# Side-chain swaps in a nanobody against a GTPase

The target is a GTPase, or possibly a single domain of one. The site combines a largely hydrophobic strand with neighbouring helices and a few charged loop residues.

Target sequence: MSPSLSRYLKDFSAEQAPPPPVIPTISFAEEPIFADIPAEPPVDVEAERREAYAEGQEAATLELGEKHRAELEAIEATHREELEALEAKYKVEMAEQIAEKLKAIAAALGDAVSVETAKALSPIMTEELIERAVADLATLVTVAILDGEAGPITVSGPRDLFDNLSEHLGEHAELLRHVEAEDVDLTVTIGESVLVTRMSAWADSLRKVLE

Starting binder, a 126-residue nanobody: QVQLVESGGGLVQAGDSLRLSCAASGRSLSGALLAWFRQAPGKEREFVAAIFWSDGETYYADSVRGRFTISKDNAKNTVNLRMNSLKSEDTAIYYCAAIYPPPYLFVTISSLYQYWGQGTQVTVSS

In silico complex, binder last:
Amino acid sequence: MSPSLSRYLKDFSAEQAPPPPVIPTISFAEEPIFADIPAEPPVDVEAERREAYAEGQEAATLELGEKHRAELEAIEATHREELEALEAKYKVEMAEQIAEKLKAIAAALGDAVSVETAKALSPIMTEELIERAVADLATLVTVAILDGEAGPITVSGPRDLFDNLSEHLGEHAELLRHVEAEDVDLTVTIGESVLVTRMSAWADSLRKVLE
Amino acid sequence: QVQLVESGGGLVQAGDSLRLSCAASGRSLSGALLAWFRQAPGKEREFVAAIFWSDGETYYADSVRGRFTISKDNAKNTVNLRMNSLKSEDTAIYYCAAIYPPPYLFVTISSLYQYWGQGTQVTVSS
Repeated sequence: MSPSLSRYLKDFSAEQAPPPPVIPTISFAEEPIFADIPAEPPVDVEAERREAYAEGQEAATLELGEKHRAELEAIEATHREELEALEAKYKVEMAEQIAEKLKAIAAALGDAVSVETAKALSPIMTEELIERAVADLATLVTVAILDGEAGPITVSGPRDLFDNLSEHLGEHAELLRHVEAEDVDLTVTIGESVLVTRMSAWADSLRKVLE
Repeated sequence: QVQLVESGGGLVQAGDSLRLSCAASGRSLSGALLAWFRQAPGKEREFVAAIFWSDGETYYADSVRGRFTISKDNAKNTVNLRMNSLKSEDTAIYYCAAIYPPPYLFVTISSLYQYWGQGTQVTVSS
């Protein structure tokens, strides 16, 4: 059963509307009803009615066509604006991401160069570090003596480093007493106070960088 | 160039804990050795503990080793001294001090330290 037929058939109701599924071999004896019914309007009236519906449909079609074209143009303009905005946004975001990646690469390269530089300089720095440590130790010991630090001065550590320290101290070296020790560092004790070279701590720091 | 301000001193009982803080300002602490010294009445100023700012290496006087802990806070530019198991002998004025030594020297001589705080009193009663 057609749903559209039920909508219209309430008005046409019955006529239902099943198309006559059977052409009845109905007897020809049935009176021709058609001749007596003035049911057909004049042909001119139906033609005028069909022309009015055709004109109404054509006008509506043109109006809808113009409206649809205007709507499509508006949609296209909106899409164009949205694409331009999205492109501008992506350009800014891409530039920011590139800048961040370049900063990260520069930092990583700087770190790698620092490590390789430390590896190349490590043997030279060991000898230079020892000489600078002893010279600076001598300077601080001299300042402490001249400031009047009281107490015996004991230097614990390797003999060769003590001799180097004594050389830097000149006449103040007479105030020192050496205690030889198995250590890479010198320890100068003045009363309760100490000055200590940090060569072992520096060696540990270099080892960690080279690992 | 460096200003040091201690805080956290006070009166406590023997066996208690106390935490001192030293706020540093005015100069980068890169290359600094920061230390706590203390001076008891009638005694000379003595070294307590120190920390190198750059590598965090710490040093302690024998009298406080195992009881005191020095630490740093890079974000706040502070050095802290946590003092546990306090004794009456720990009663003193505690000073925060700083020196920029050569990077391969450690120093406990107070006269060589360049910058000093005003001190904070710690009193430990029996």

All structures and outcomes here come from computation, and none has been measured. Numbering is sequential along each chain, with no antibody scheme.

In the starting model, the binder's CDR3 runs alongside the target strand, with Tyr104, Phe106 and Thr108 making backbone hydrogen bonds to target Arg198, Val196 and Val194, respectively. Binder Leu105 and Leu112 lie against the helix that carries target Leu140. From CDR2, Phe52, Asp55 and Glu57 gather around target Arg198. Each design is built on, and compared with, the best one so far, which we call the template.

## Tyr59Val+Leu112Phe

For this design, binding to the target is predicted to be far worse. In the template, CDR2 Tyr59 only grazes target Arg198, while CDR3 Leu112 rests against target Leu140 and Val143. The variant cannot be placed reliably, so its new contacts are unknown. A phenyl ring may be too bulky against the helix, but either swap could be responsible, and neither is kept.

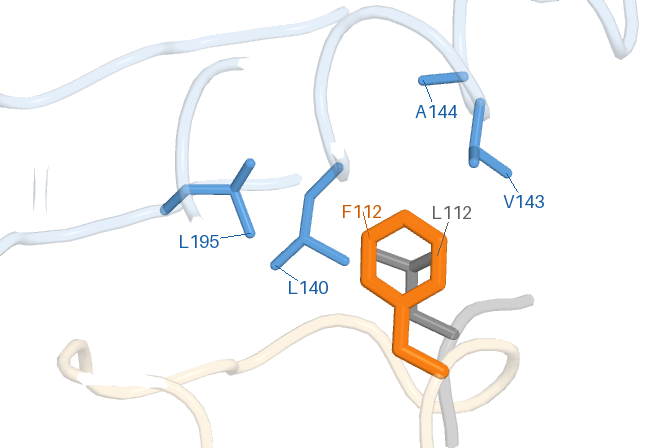
Binder Leu112Phe, with the old side chain in gray, the new one in orange, and target Leu140, Val143, Ala144 and Leu195 in blue. Each close-up shows one of several predicted models, with close polar atoms joined by dashes; the description keeps to bonds found in a majority of the models.

## Leu105Met+Thr108Tyr

These CDR3 swaps sharply reduce predicted affinity. Binder Leu105 normally nestles among target Asp136, Leu137, Leu140 and Thr197. Binder Thr108 sits against target Val194 and hydrogen-bonds to its backbone through both main chain and hydroxyl. Tyrosine cannot put its hydroxyl in the same place, which may matter, but this design has no dependable pose and does not separate the two swaps. The template stays.

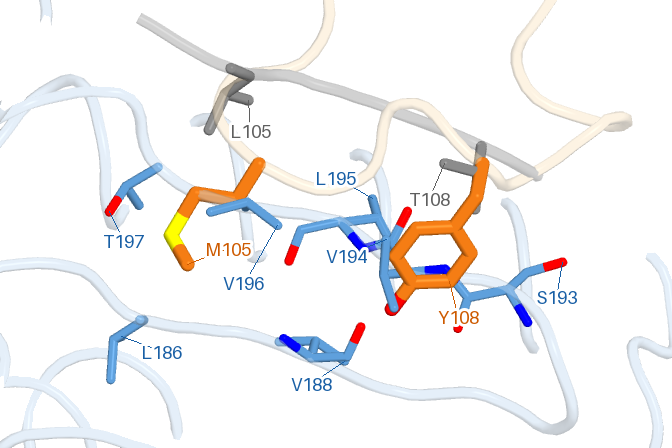
Binder Leu105Met+Thr108Tyr laid onto the template's pose, with target residues including Ser193 through Thr197.

## Thr108Arg+Ile109Leu

Against the template, the computed binding outcome is a large loss. Arginine removes the short hydroxyl that binder Thr108 offers target Val194. Leucine moves the branch point of binder Ile109, which contacts target Glu149, Ser193 and Leu195. Losing adjacent β-branched residues could loosen this extended stretch of CDR3, though there is no trustworthy pose to check that against. Both swaps are dropped.

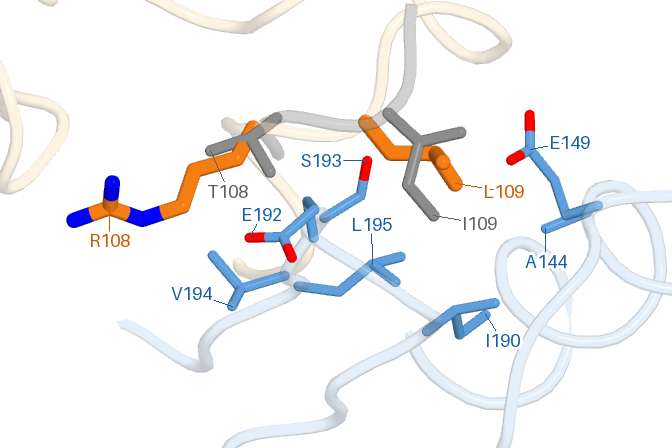
Binder Thr108Arg+Ile109Leu laid onto the template's pose, near target Glu149, Ser193, Val194 and Leu195.

## Ser111Gly

The Ser111Gly design is predicted to engage the target about as strongly as the template does. CDR3 Ser111 hydrogen-bonds to target Glu149, whereas glycine makes no lasting contact. Binder framework Glu46 also comes near the similarly charged target Glu192. The serine's bond appears to be worth little, perhaps because water can replace it. The template keeps serine.

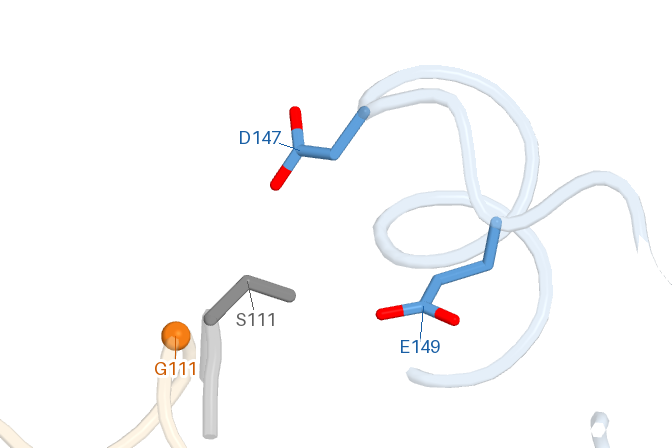
Binder Ser111Gly with target Asp147 and Glu149.

## Ile109Pro+Ser111Lys

This pair seems neutral for binding in the model. Binder Pro109 still touches target Ser193 but gives up the isoleucine's contacts with Glu149 and Leu195. Binder Lys111 loses the hydrogen bond to target Glu149 and only brushes Asp147. Neither swap is carried forward, but tolerance of proline at 109 suggests that Thr108Arg was the costlier half of Thr108Arg+Ile109Leu.

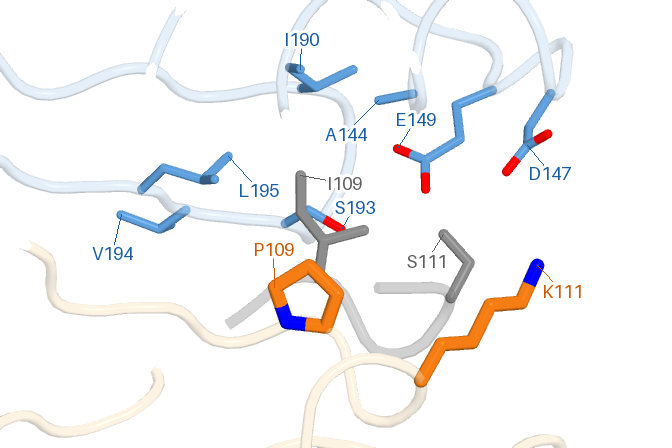
Binder Ile109Pro+Ser111Lys near target Asp147, Glu149, Ser193 and Leu195.

## Thr108Tyr

With Thr108Tyr alone, the nanobody is predicted to bind far worse. The threonine's close fit to target Val194 gives way to a complex with no well-defined pose. This swap is enough to account for the loss with Leu105Met+Thr108Tyr, leaving the methionine's effect unknown. The tyrosine and arginine results both suggest that binder position 108 needs a compact side chain able to hydrogen-bond to the target backbone. Threonine stays.

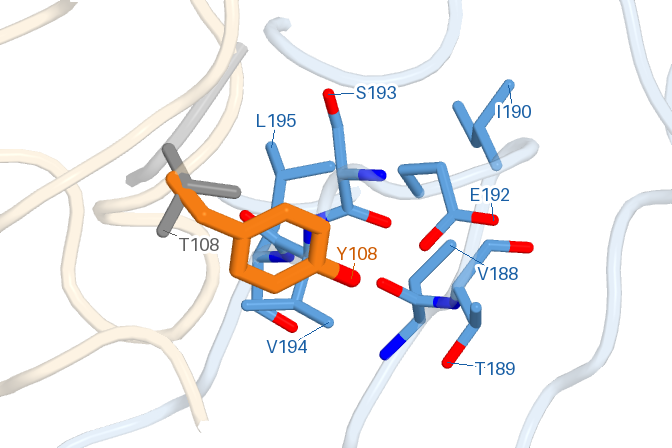
Binder Thr108Tyr laid onto the template's pose, beside target residues including Glu192 through Leu195.

## Glu57Asn

The Glu57Asn swap reduces predicted affinity. In the template, CDR2 Glu57 joins binder Asp55 in forming salt bridges to target Arg198. Asparagine is shorter and uncharged, so losing that attraction is the likely cause, although the variant's placement is too uncertain to show it. The template retains glutamate.

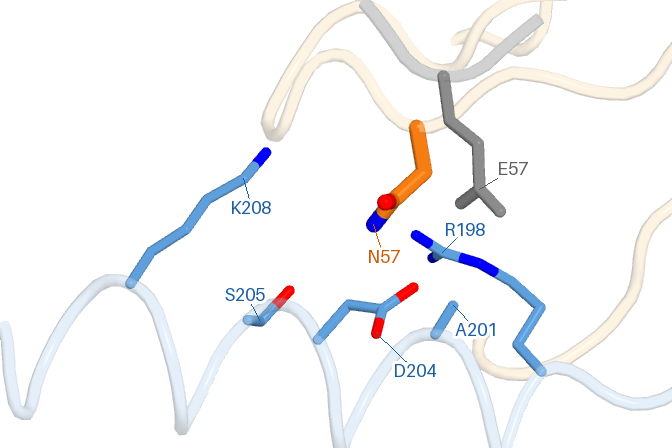
Binder Glu57Asn with target Arg198, Ala201, Asp204, Ser205 and Lys208.

## Phe52Trp

Relative to the template, the modelled result for binding is a loss. Tryptophan at this CDR2 position leans on target Arg198, as phenylalanine does. Nearby, binder Phe106 loses its packing against target Val196, and binder Tyr59 picks up contact with that valine. The larger ring may be displacing its neighbours, and it is not kept.

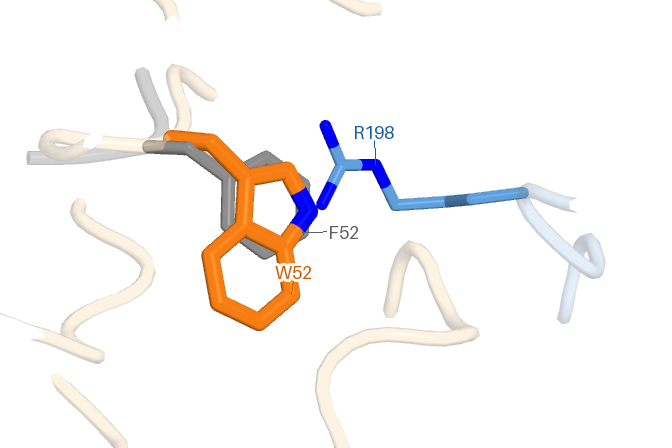
Binder Phe52Trp beside target Arg198.

## Phe52Val

The Phe52Val design is expected to engage the target more strongly than the template does. Valine contacts target Arg198 just as phenylalanine does, so the contacts alone do not explain the gain. The order of valine, then phenylalanine, then tryptophan suggests that less bulk lets the arginine and the surrounding binder loops settle more comfortably. This design becomes the template.

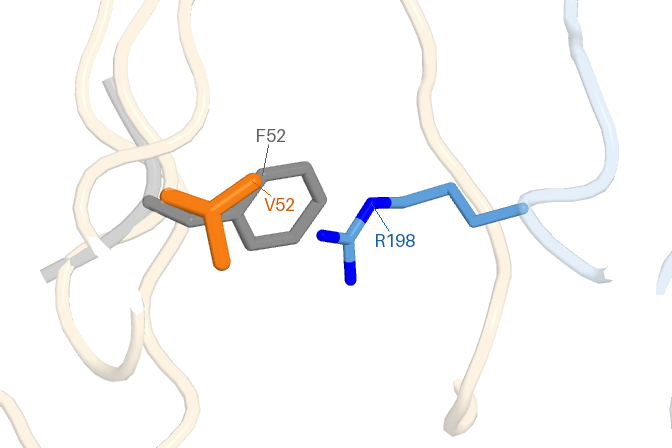
Binder Phe52Val beside target Arg198.

## Pro101Leu

Pro101Leu seems to help predicted binding a great deal. CDR3 Pro101 has no persistent contact with the target, whereas leucine reaches Leu140 on the target helix. Binder Tyr59 now lies against target Arg198 and hydrogen-bonds to it, while binder Pro102 leaves target Asp136. Covering more hydrophobic surface is a plausible reason, and releasing proline's backbone constraint may contribute. Leu101 joins Val52 in the template.

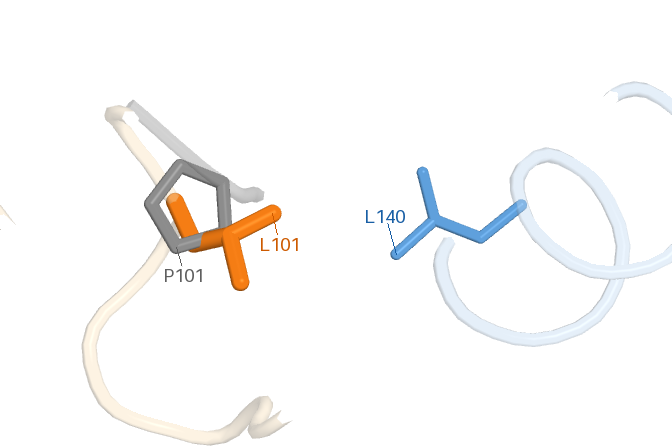
Binder Pro101Leu with target Leu140.

## Leu33Arg+Phe106Met

For this design, the modelled interface binds better. CDR1 Leu33 makes no stable target contact, and the arginine replacing it sits near target Arg198, where like charges would ordinarily repel. In CDR3, Met106 preserves the phenylalanine's backbone bond to target Val196 and its packing against Val196 and Arg198.

Elsewhere, binder Tyr104 trades target Leu129 for Met199, and binder Tyr59 loses its hold on target Arg198. These contacts offer no clear explanation, and this design alone cannot assign the credit. Both swaps enter the template.

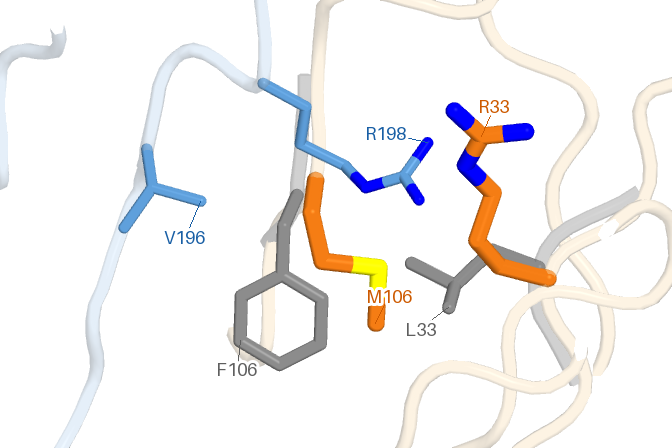
Binder Leu33Arg+Phe106Met with target Val196 and Arg198, the old binder laid onto the new pose.

## Ser111Leu

The Ser111Leu swap is essentially neutral for predicted affinity. In the current template, binder Ser111 only skims target Asp147. Leucine makes fuller contact there, but binder Tyr104 loses target Met199 and binder Ile109 loses target Glu149. A hydrophobic group probably gains little beside a carboxylate, and the glycine and lysine designs also point to a permissive position. The template is unchanged.

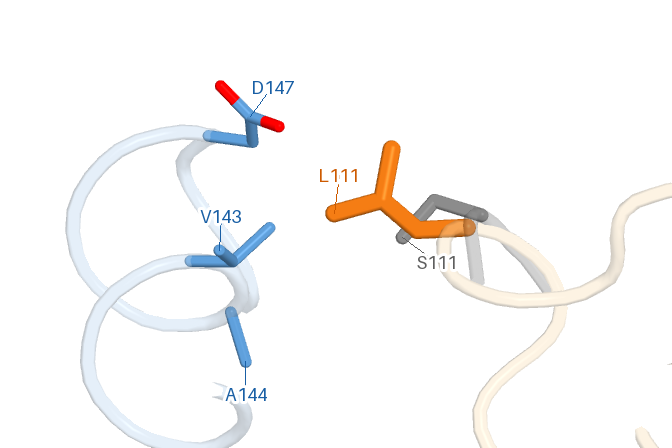
Binder Ser111Leu with target Val143, Ala144 and Asp147.

## Leu101Tyr

Compared with the template, the predicted effect on binding is a heavy loss. Binder Leu101 touches target Leu140 only lightly in this template, but tyrosine finds no consistent partner and the pose shifts. Binder Pro102 moves against target Asp136 and Leu140, and binder Leu105 also meets Leu140.

Meanwhile, the hydrogen bonds from the binder's Pro103 backbone to target Arg198 and from binder Tyr104 to target Asp136 disappear, and binder Arg33 moves away from Arg198. The ring probably cannot fit where leucine does without rearranging CDR3. Leucine stays.

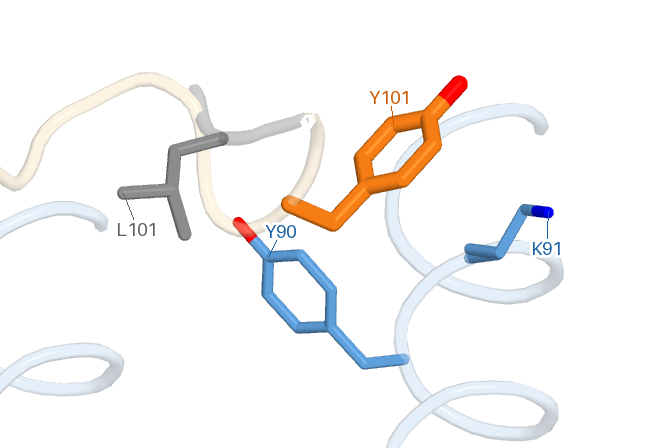
Binder Leu101Tyr with target Tyr90 and Lys91, the old binder laid onto the new pose.

## Met106Phe

This reversion is predicted to engage the target about as strongly as the template. Either residue bonds through its backbone to target Val196 and lies across Val196 and Arg198. Binder Tyr59 regains its hydrogen bond to target Arg198, and binder Glu46 moves away from target Glu192. Since restoring phenylalanine changes so little, Leu33Arg probably supplied the gain in the earlier pair, by a route the contacts do not reveal. The template keeps Met106.

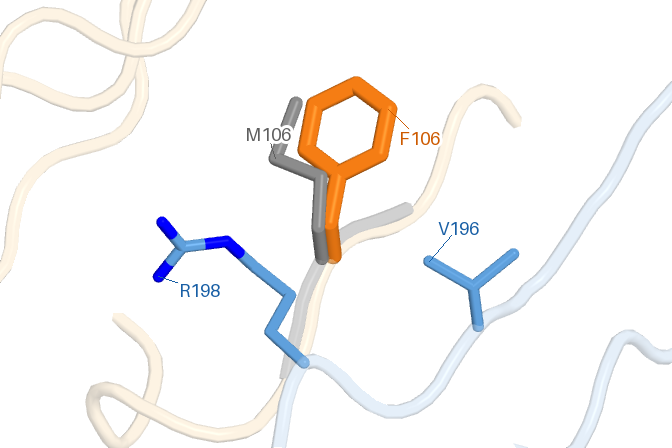
Binder Met106Phe with target Val196 and Arg198, the old binder laid onto the new pose.

## Val107Thr

Val107Thr seems to leave computed binding about where it is. Threonine has nearly the shape of this CDR3 valine, keeps its contact with target Leu195, and adds a hydrogen bond to the backbone of target Val194. Binder Tyr104 also regains target Leu129. The new bond may only repay the cost of taking a hydroxyl out of water. Valine is retained.

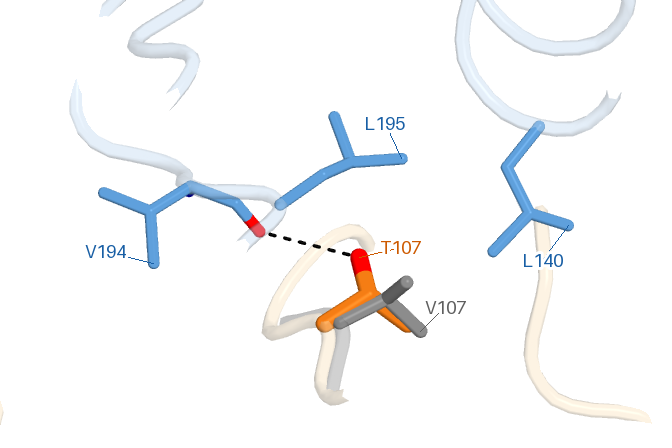
Binder Val107Thr with target Leu140, Val194 and Leu195.

## The resulting nanobody

The best design overall is Leu33Arg+Phe52Val+Pro101Leu+Phe106Met. It is predicted to bind far better than the starting nanobody, and its interface is modelled with confidence.

Final sequence: QVQLVESGGGLVQAGDSLRLSCAASGRSLSGARLAWFRQAPGKEREFVAAIVWSDGETYYADSVRGRFTISKDNAKNTVNLRMNSLKSEDTAIYYCAAIYLPPYLMVTISSLYQYWGQGTQVTVSS

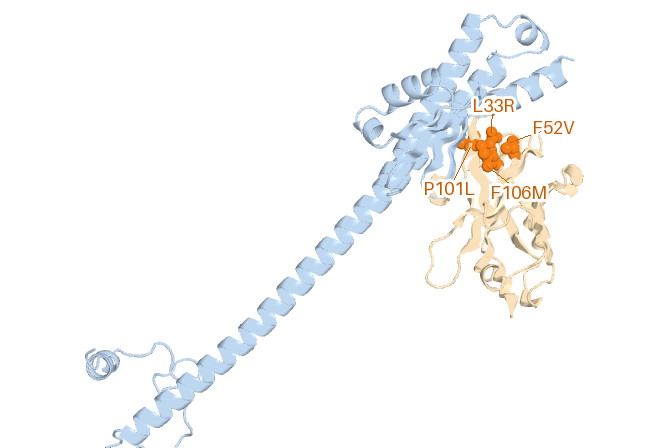
The whole final complex, with the target in pale blue, the binder in pale orange, and the side chains that differ from the start as orange spheres.

## What this target wants from a binder

The predictions favor a CDR3 that pairs with the target backbone at Val194, Val196 and Arg198. Along that stretch, binder position 108 does best with threonine among the residues tried, 106 accepts methionine or phenylalanine, and 107 accepts valine or threonine. Binder Tyr104 and Leu105 cover the adjoining helix, though neither is tested alone. At binder 101, the models prefer an aliphatic leucine within reach of target Leu140.

Around target Arg198, the favored arrangement keeps the salt bridges from binder Asp55 and Glu57, with a small hydrophobic valine at 52. Arginine at binder 33 appears helpful despite its charge. Binder 111, and probably 109, tolerate varied side chains with no predicted gain.

The swaps to avoid, on these predictions, are long or bulky residues at binder 108, tyrosine at 101, tryptophan at 52, loss of the acid at 57, and the Tyr59Val+Leu112Phe combination.